# Design review: an antibody Fv against a Bacillales NlpC/P60 protein

This site on an NlpC/P60 domain-containing protein from Bacillales mixes aromatic rings with glutamates, lysines and polar loops. A binder has to cover the rings while offering partners to the polar groups it removes from water.

Target: MAEIPASYVIDGHVILQRFMWENLDKSCKEQILTTLVYEWWDKGECEKPLESLPDFLKPYANSFASSQGANCLAAVLFAISKGKQEWFIYEWVHQKTFLEKLKQYDYEELLTDELHHGDVVLWTDENGIIQHAAYHLGEELYFNKDGQTIFNPWKILSKEQLYKEWEHLTIVKYRPCNELF

Starting Fv: VH: EVQLQESGPSLVKPSQTLSLTCSVTGDSFFEYFLSWIRKFPGNKLEYMGYIDQNDHVYYHPSLKSRISITRDTSKNQHYLQLSSVTTEDTATYYCANPPGTYWGEGTLVTVSA VL: DIVLTQSPATLSVTPGDSVSLSCRASQSVFHDIHWYQQKSHESPRLLIKYTSELESGIPSRFSGSGSGTDFTLSINSVETEDFGMYFCQQIYDEPFTFGGGTKLEIK

The predicted pose of the binder on its target:
Amino acid sequence: MAEIPASYVIDGHVILQRFMWENLDKSCKEQILTTLVYEWWDKGECEKPLESLPDFLKPYANSFASSQGANCLAAVLFAISKGKQEWFIYEWVHQKTFLEKLKQYDYEELLTDELHHGDVVLWTDENGIIQHAAYHLGEELYFNKDGQTIFNPWKILSKEQLYKEWEHLTIVKYRPCNELF
Amino acid sequence: EVQLQESGPSLVKPSQTLSLTCSVTGDSFFEYFLSWIRKFPGNKLEYMGYIDQNDHVYYHPSLKSRISITRDTSKNQHYLQLSSVTTEDTATYYCANPPGTYWGEGTLVTVSA
Amino acid sequence: DIVLTQSPATLSVTPGDSVSLSCRASQSVFHDIHWYQQKSHESPRLLIKYTSELESGIPSRFSGSGSGTDFTLSINSVETEDFGMYFCQQIYDEPFTFGGGTKLEIK
Repeated sequence: MAEIPASYVIDGHVILQRFMWENLDKSCKEQILTTLVYEWWDKGECEKPLESLPDFLKPYANSFASSQGANCLAAVLFAISKGKQEWFIYEWVHQKTFLEKLKQYDYEELLTDELHHGDVVLWTDENGIIQHAAYHLGEELYFNKDGQTIFNPWKILSKEQLYKEWEHLTIVKYRPCNELF
Repeated sequence: EVQLQESGPSLVKPSQTLSLTCSVTGDSFFEYFLSWIRKFPGNKLEYMGYIDQNDHVYYHPSLKSRISITRDTSKNQHYLQLSSVTTEDTATYYCANPPGTYWGEGTLVTVSA
Repeated sequence: DIVLTQSPATLSVTPGDSVSLSCRASQSVFHDIHWYQQKSHESPRLLIKYTSELESGIPSRFSGSGSGTDFTLSINSVETEDFGMYFCQQIYDEPFTFGGGTKLEIK
């Protein structure tokens, strides 16, 4: 097992700056990230994945990214592609590319409130700029990534956890056309 | 910052197996997805295949019977093996992360009797 | 395999000229085209992702456009460091094939 250098620990808390993180070996980084996920689970800050969670998402549910880059839009594209475009787990995705991909996968705006597995929810500002996006897993659970760094994990969130964070933004919902009915 | 570096023999005899290593360093050390691409004389690029974060592989159909792509995550290394080579396999070989954001420096492999 | 046809094969220009390089796909690849530059004795360098997204660190004189089957890389006011080979790649469907390349050279 990798050990965290004692100089990185203050009052029982790991204090990480970029250069300190970059100097840790892989197993130490994995141990730190795994410990954080268990703390979130114990504190109710994420939800257990459903047994019905698609297999391609299981390695990423409630886990940290191995590299910088992947943002919330990338996480949704990974999910809607059914894992076929696997590089989205480490790419930053622009809004233009995201919207073009939604169209490529035949997503159309949903005007009803009921969500199904596979629906996409966006939070936009007054200028139509996407501030957040998440993939609906059914049963009011979501596959979510809050940011683009390795310290922004993929989390399974409840509606309450997710919507509270973005409550001041406009919600836009999408559903794949072939599954609208 | 990501750095990719190919290594291996620069000369291989026909019918032998070409074996190359790609070493990954820098922040992209966590990159799980890596492709092999080769450039033939005459500037033709061929996508050979990849290995993903779950050790699933894709091989170009024309190479499927001769190619093996593997990795060792503990060493941050990826490996290409191409068996039964002919002079038509003479090329510069690159490793790259999909979708091609980072490329190695490339290594020329000549297949000659 | 999806075939990408780049034209012209060679483009001779004077620094300061503006140019357009074409990439045509044998079937729709939507917006899944990347553009690369490769100078002599160097590895390919990613310029543009997904048709029009300029990669970080690439000068703004580079731009991309198109959709479906027809794609264009544009260079506004070519500089001396821009000479070299340009390749398009589709990342829509495996194998992720490349075009034959366009050589941009000094007139």

All structures and binding effects here are computed, and none is measured. Numbering is sequential along each chain, and binder residues are marked heavy or light.

## Heavy Phe30Glu, Tyr32Asp and Phe33Met

The predicted outcome is a large loss of binding. Originally, heavy Phe30 rests on target Ser67 and heavy Phe33 on target Glu86 and Tyr90, while heavy Tyr32 has no steady partner. The variant has no reliable pose, so the cause is unclear.

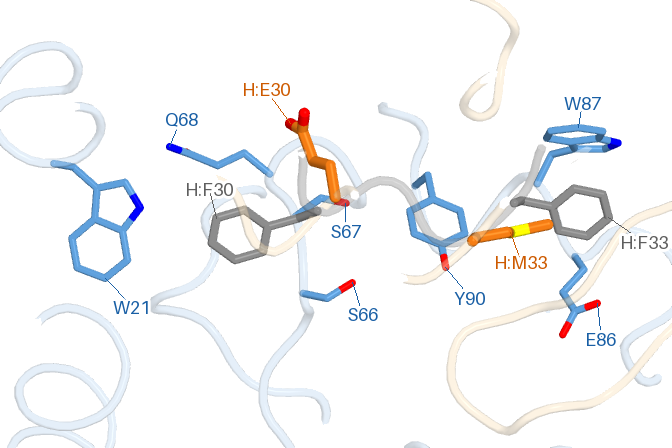
Heavy Phe33Met and Phe30Glu near target Ser67, Glu86 and Tyr90, with old side chains gray, new ones orange and target residues blue. Dashes in these pictures mark polar contacts in a single prediction; the text counts only contacts that most of the models share.

## Heavy Phe30Tyr and Asp52Ser; light Tyr50Val

Carrying these substitutions, the binder is predicted to bind far more weakly than the start, and cannot be placed confidently. Valine cannot reproduce light Tyr50's hydrogen bonds to target Trp87 and Glu91. That may outweigh any relief from removing heavy Asp52's charge beside target Glu86.

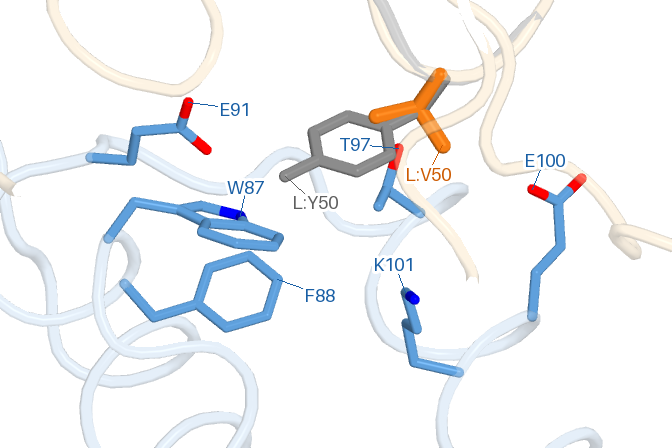
Light Tyr50Val, overlaid on the earlier pose, near target Trp87, Phe88 and Glu91.

## Heavy Phe29Lys, Phe30Leu and Glu31Ser; light Tyr50Ile

Judged against the start, this set confers greatly diminished predicted binding. It removes the heavy Phe29 ring from target Lys26 and the light Tyr50 ring from target Phe88 and Thr97. Either loss could matter, but no dependable pose emerges.

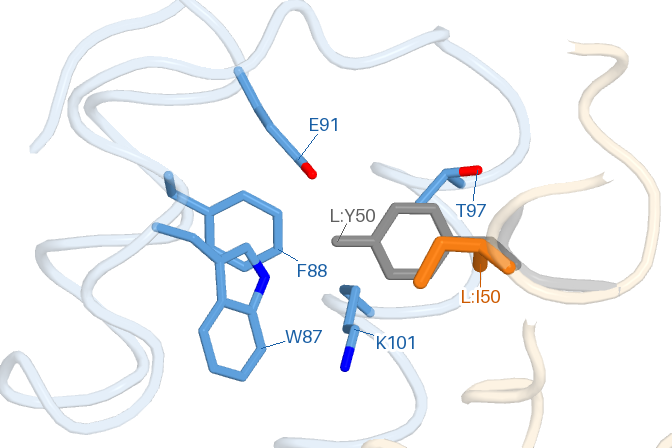
Light Tyr50Ile, overlaid on the earlier pose, near target Phe88, Glu91 and Thr97.

## Heavy Phe30Leu, Phe33Thr and Asp52Asn; light Asp32Ser

With these substitutions, affinity is expected to fall far below the start's. The new geometry is uncertain, but losing heavy Phe33's packing and light Asp32's salt bridge to target Lys101 is a plausible cost.

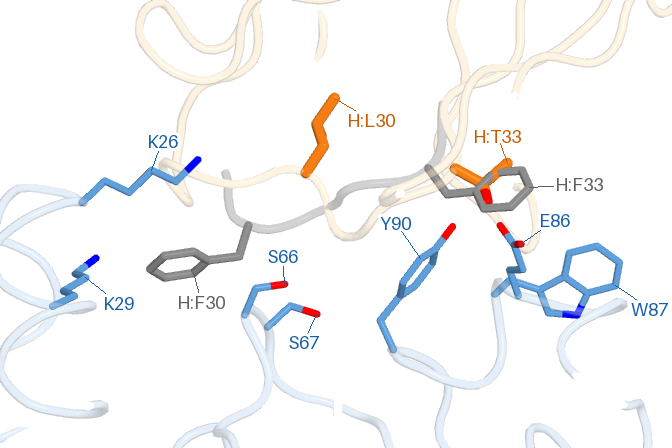
Heavy Phe33Thr and Phe30Leu, overlaid on the earlier pose, near target Ser67, Glu86 and Tyr90.

## Heavy Gln53His; light Asp32Ile, Ser52Trp and Tyr92His

This mutant's modelled binding is sharply diminished relative to the start, with no trustworthy pose. It gives up the same salt bridge and replaces heavy Gln53 and light Ser52, which hydrogen-bond to target Tyr60 and Lys96 respectively.

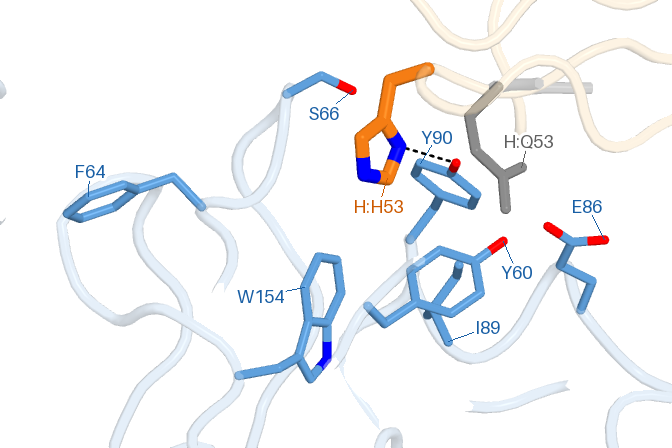
Heavy Gln53His near target Tyr60, Ser66 and Tyr90.

## Heavy Asp52Asn and Asn54His; light Tyr92Glu

The predicted outcome is a gain in binding over the start, and all three substitutions carry forward. Heavy Asn52 hydrogen-bonds to target Glu86, where aspartate likely met repulsion. Heavy His54 lies against target Pro59 and Tyr60, where asparagine only grazed the proline. Light Glu92 trades packing on target Gln104 for a hydrogen bond and adds a backbone hydrogen bond to target Gln85.

These gains apparently offset hydrogen bonds lost elsewhere, to target Tyr60 and Trp87. Heavy Asp52Asn also occurs in an earlier losing set, so it guarantees nothing.

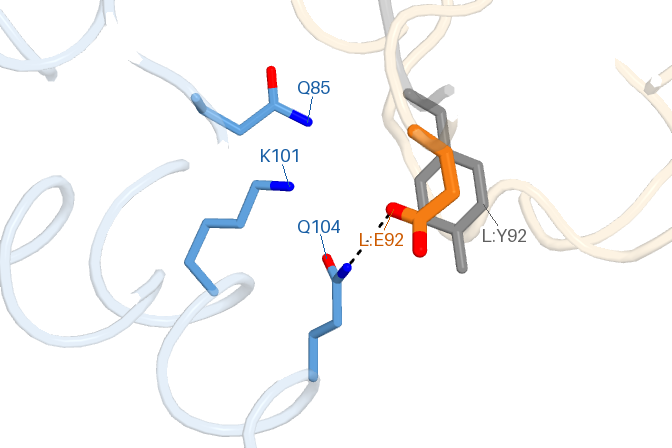
Light Tyr92Glu near target Gln85, Lys101 and Gln104.

## Light Ser52Gly, Glu53His and Glu92Arg

With this set, the binder forms a far weaker predicted interaction than the best design so far. The light chain loses these positions' hydrogen bonds to target Lys96, Thr97, Gln85 and Gln104. The Fv docks differently, with light His53 against target Ile10 and Asp11, suggesting that the old polar contacts help set its orientation.

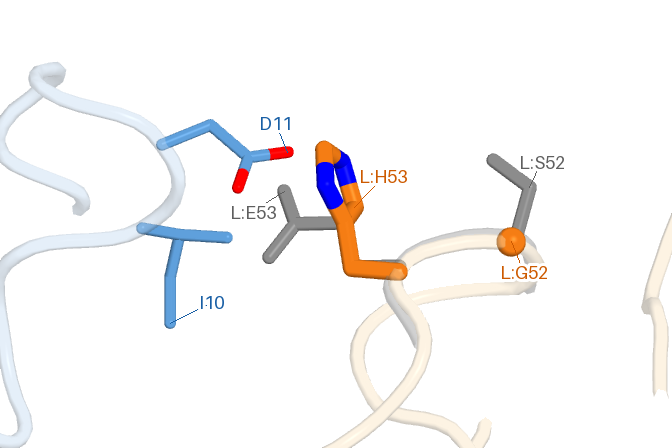
Light Glu53His and Ser52Gly with target Ile10 and Asp11, the old binder overlaid on the new pose.

## Heavy Ser28Val, Phe30Leu, Tyr32Gly and Phe33Met

Judged against the best design so far, these substitutions confer improved predicted binding, and all are kept. Heavy Met33 retains packing on target Trp87 and Tyr90 but leaves Glu86. Heavy Leu30 and Gly32 only brush target Ser66 and Ser67, and heavy Val28 has no steady partner. Elsewhere, heavy Asn52 gains a hydrogen bond to target Tyr60.

The contacts do not clearly explain the gain, though glycine may let the loop settle differently.

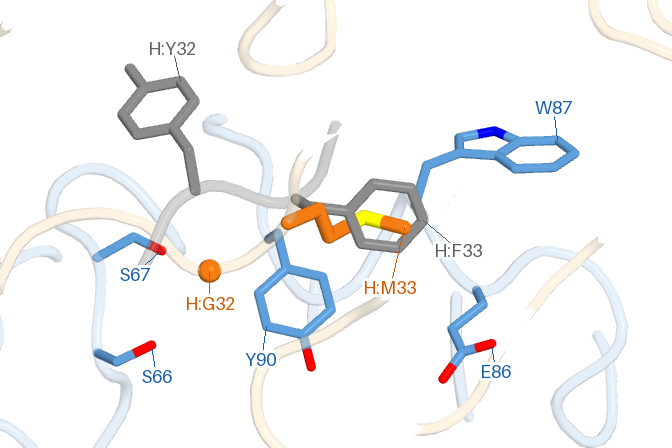
Heavy Phe33Met and Tyr32Gly near target Ser66, Ser67, Trp87 and Tyr90.

## Heavy Phe29Leu and Gly32Arg; light Asp32Tyr and Glu92Gln

Here affinity is expected to drop steeply from the best design so far, and the pose is unresolved. Light Asp32 and Glu92 both pair with target Lys101 in the parent, and neutral replacements cannot keep those salt bridges. Leucine may also fit less well than heavy Phe29 against target Trp21, Lys29, Leu33 and Ile150.

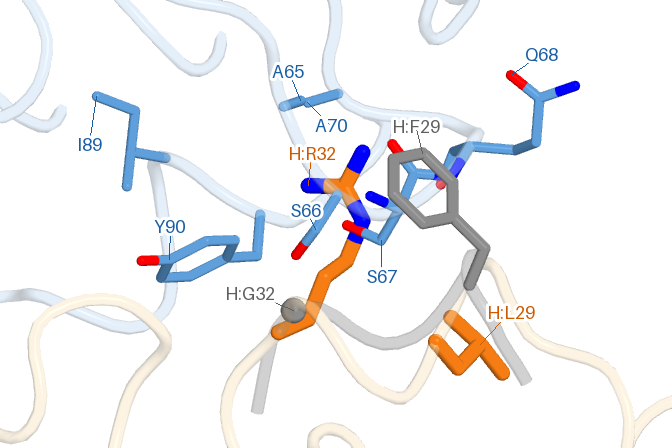
Heavy Phe29Leu and Gly32Arg, overlaid on the earlier pose, near target Ser67, Gln68 and Tyr90.

## Heavy Asp27Glu and Phe29Trp; light His31Lys and Tyr50Lys

This mutant's computed binding is greatly diminished against the best design so far. Lysines might seem suited to target Glu100 and Glu91, which light His31 and Tyr50 contact. However, the tyrosine's ring packing goes, and tryptophan may crowd heavy Phe29's site. Without a credible pose, both explanations are tentative.

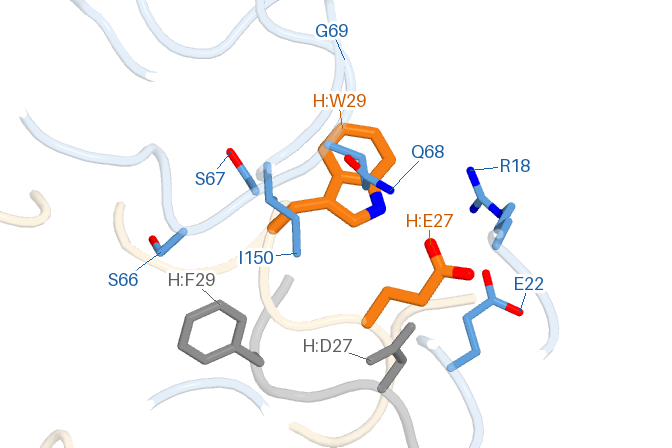
Heavy Phe29Trp and Asp27Glu, overlaid on the earlier pose, near target Glu22, Gln68 and Ile150.

## Light Phe30Val, Asp32Gly and Ile91Ala

The predicted outcome is a loss of binding against the best design so far. Light Val30 still meets target Gln104, and light Ala91 still meets target Trp87. Light Gly32 makes a backbone hydrogen bond to target Gln85, which may not repay the lost salt bridge to target Lys101.

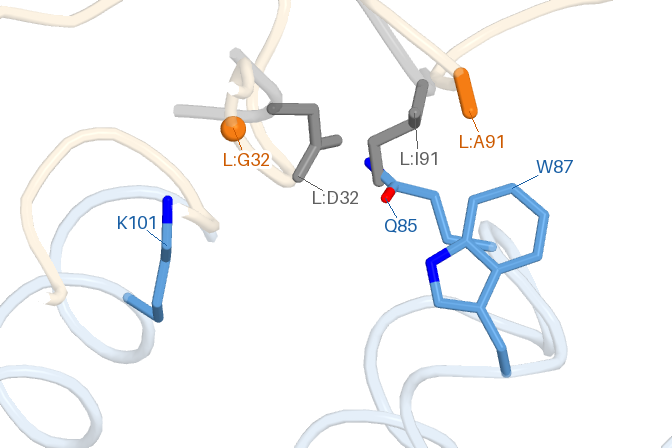
Light Ile91Ala and Asp32Gly near target Gln85, Trp87 and Lys101, the old binder overlaid on the new pose.

## Heavy Tyr50Phe and Asn52Ser; light Ile91Gln

Carrying these substitutions, the binder has a much weaker modelled interaction than the best design so far, and no reliable placement. Heavy Tyr50 and Asn52 both hydrogen-bond to target Glu86 in the parent, so removing the hydroxyl and amide may leave that acid poorly partnered. Glutamine may also suit target Trp87 less than light Ile91 does.

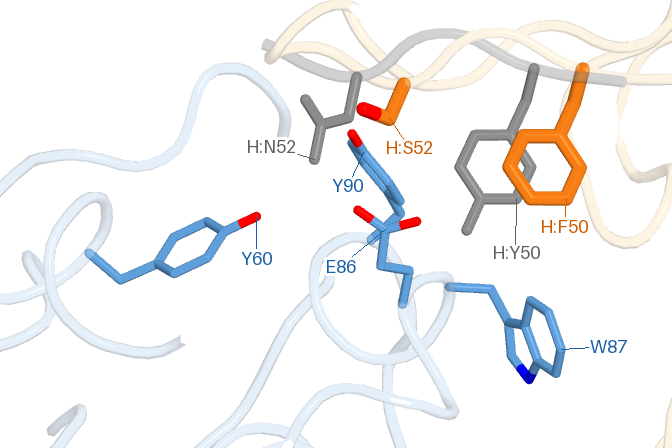
Heavy Asn52Ser and Tyr50Phe near target Tyr60, Glu86 and Tyr90.

## Heavy Glu31Ala and Pro98Ala; light His31Ile

Judged against the best design so far, this set confers improved predicted binding and carries forward. Heavy Ala98 reaches target Trp87, where the parent's proline has no steady contact. Light Ile31 keeps histidine's packing on target Glu100 and adds Thr97. Heavy Ala31 gives up only glancing contacts, and heavy Phe29 gains a backbone-to-backbone hydrogen bond with target Gln68. A closer fit plausibly helps, but no single substitution can take the credit.

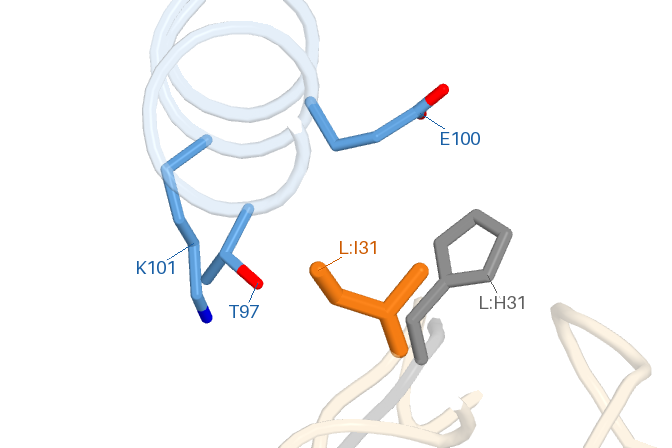
Light His31Ile near target Thr97, Glu100 and Lys101.

## Heavy Asp27Gly, Leu30Phe, Gly32Arg and Tyr50Trp

With these substitutions, affinity is expected to decrease from the best design so far. Heavy Gly27 removes a like charge near target Glu22, and heavy Arg32 hydrogen-bonds to target Ser67. Yet the pose shifts, perhaps from added bulk: heavy Trp50 loses tyrosine's packing on target Glu86 and Trp87, and heavy Phe29 loses its contacts with target Gln68 and Ile150.

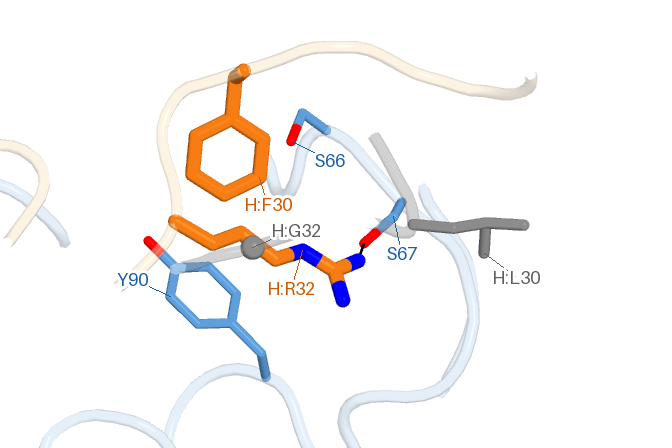
Heavy Leu30Phe and Gly32Arg near target Ser66, Ser67 and Tyr90, the old binder overlaid on the new pose.

## The best design and what the predictions favor

The best design is predicted to bind far better than the start, with a confidently modelled interface. It carries heavy Ser28Val, Phe30Leu, Glu31Ala, Tyr32Gly, Phe33Met, Asp52Asn, Asn54His and Pro98Ala, plus light His31Ile and Tyr92Glu.

Final Fv: VH: EVQLQESGPSLVKPSQTLSLTCSVTGDVFLAGMLSWIRKFPGNKLEYMGYINQHDHVYYHPSLKSRISITRDTSKNQHYLQLSSVTTEDTATYYCANAPGTYWGEGTLVTVSA VL: DIVLTQSPATLSVTPGDSVSLSCRASQSVFIDIHWYQQKSHESPRLLIKYTSELESGIPSRFSGSGSGTDFTLSINSVETEDFGMYFCQQIEDEPFTFGGGTKLEIK

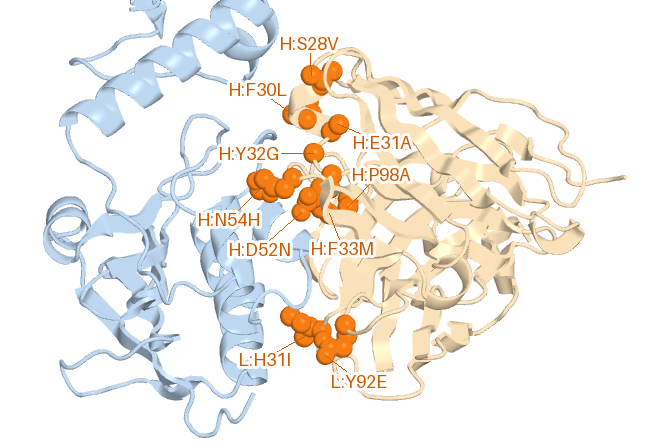
The final complex, with the target pale blue, the binder pale orange and side chains that differ from the start as orange spheres.

Because substitutions come in groups, preferences at single positions are inferences. The predictions favor nonpolar cover for target Trp87, supplied by heavy Met33, Tyr47, Tyr50 and Ala98 and light Ile91 and Phe96. Around it, they favor hydrogen-bond donors facing target Glu86 (heavy Asn52 and His56) and an acid facing target Lys101 (light Asp32). Heavy Gln53 and His54 and light Glu53 and Glu92 add further hydrogen bonds.

They also favor keeping two rings: heavy Phe29 against target Trp21 and Ile150, and light Tyr50, which covers target Phe88 while hydrogen-bonding to Glu91. Every design that replaces either ring or light Asp32 fares worse. The predictions likewise argue against arginine at heavy position 32, replacing heavy Tyr50, and stripping several light-chain polar contacts at once.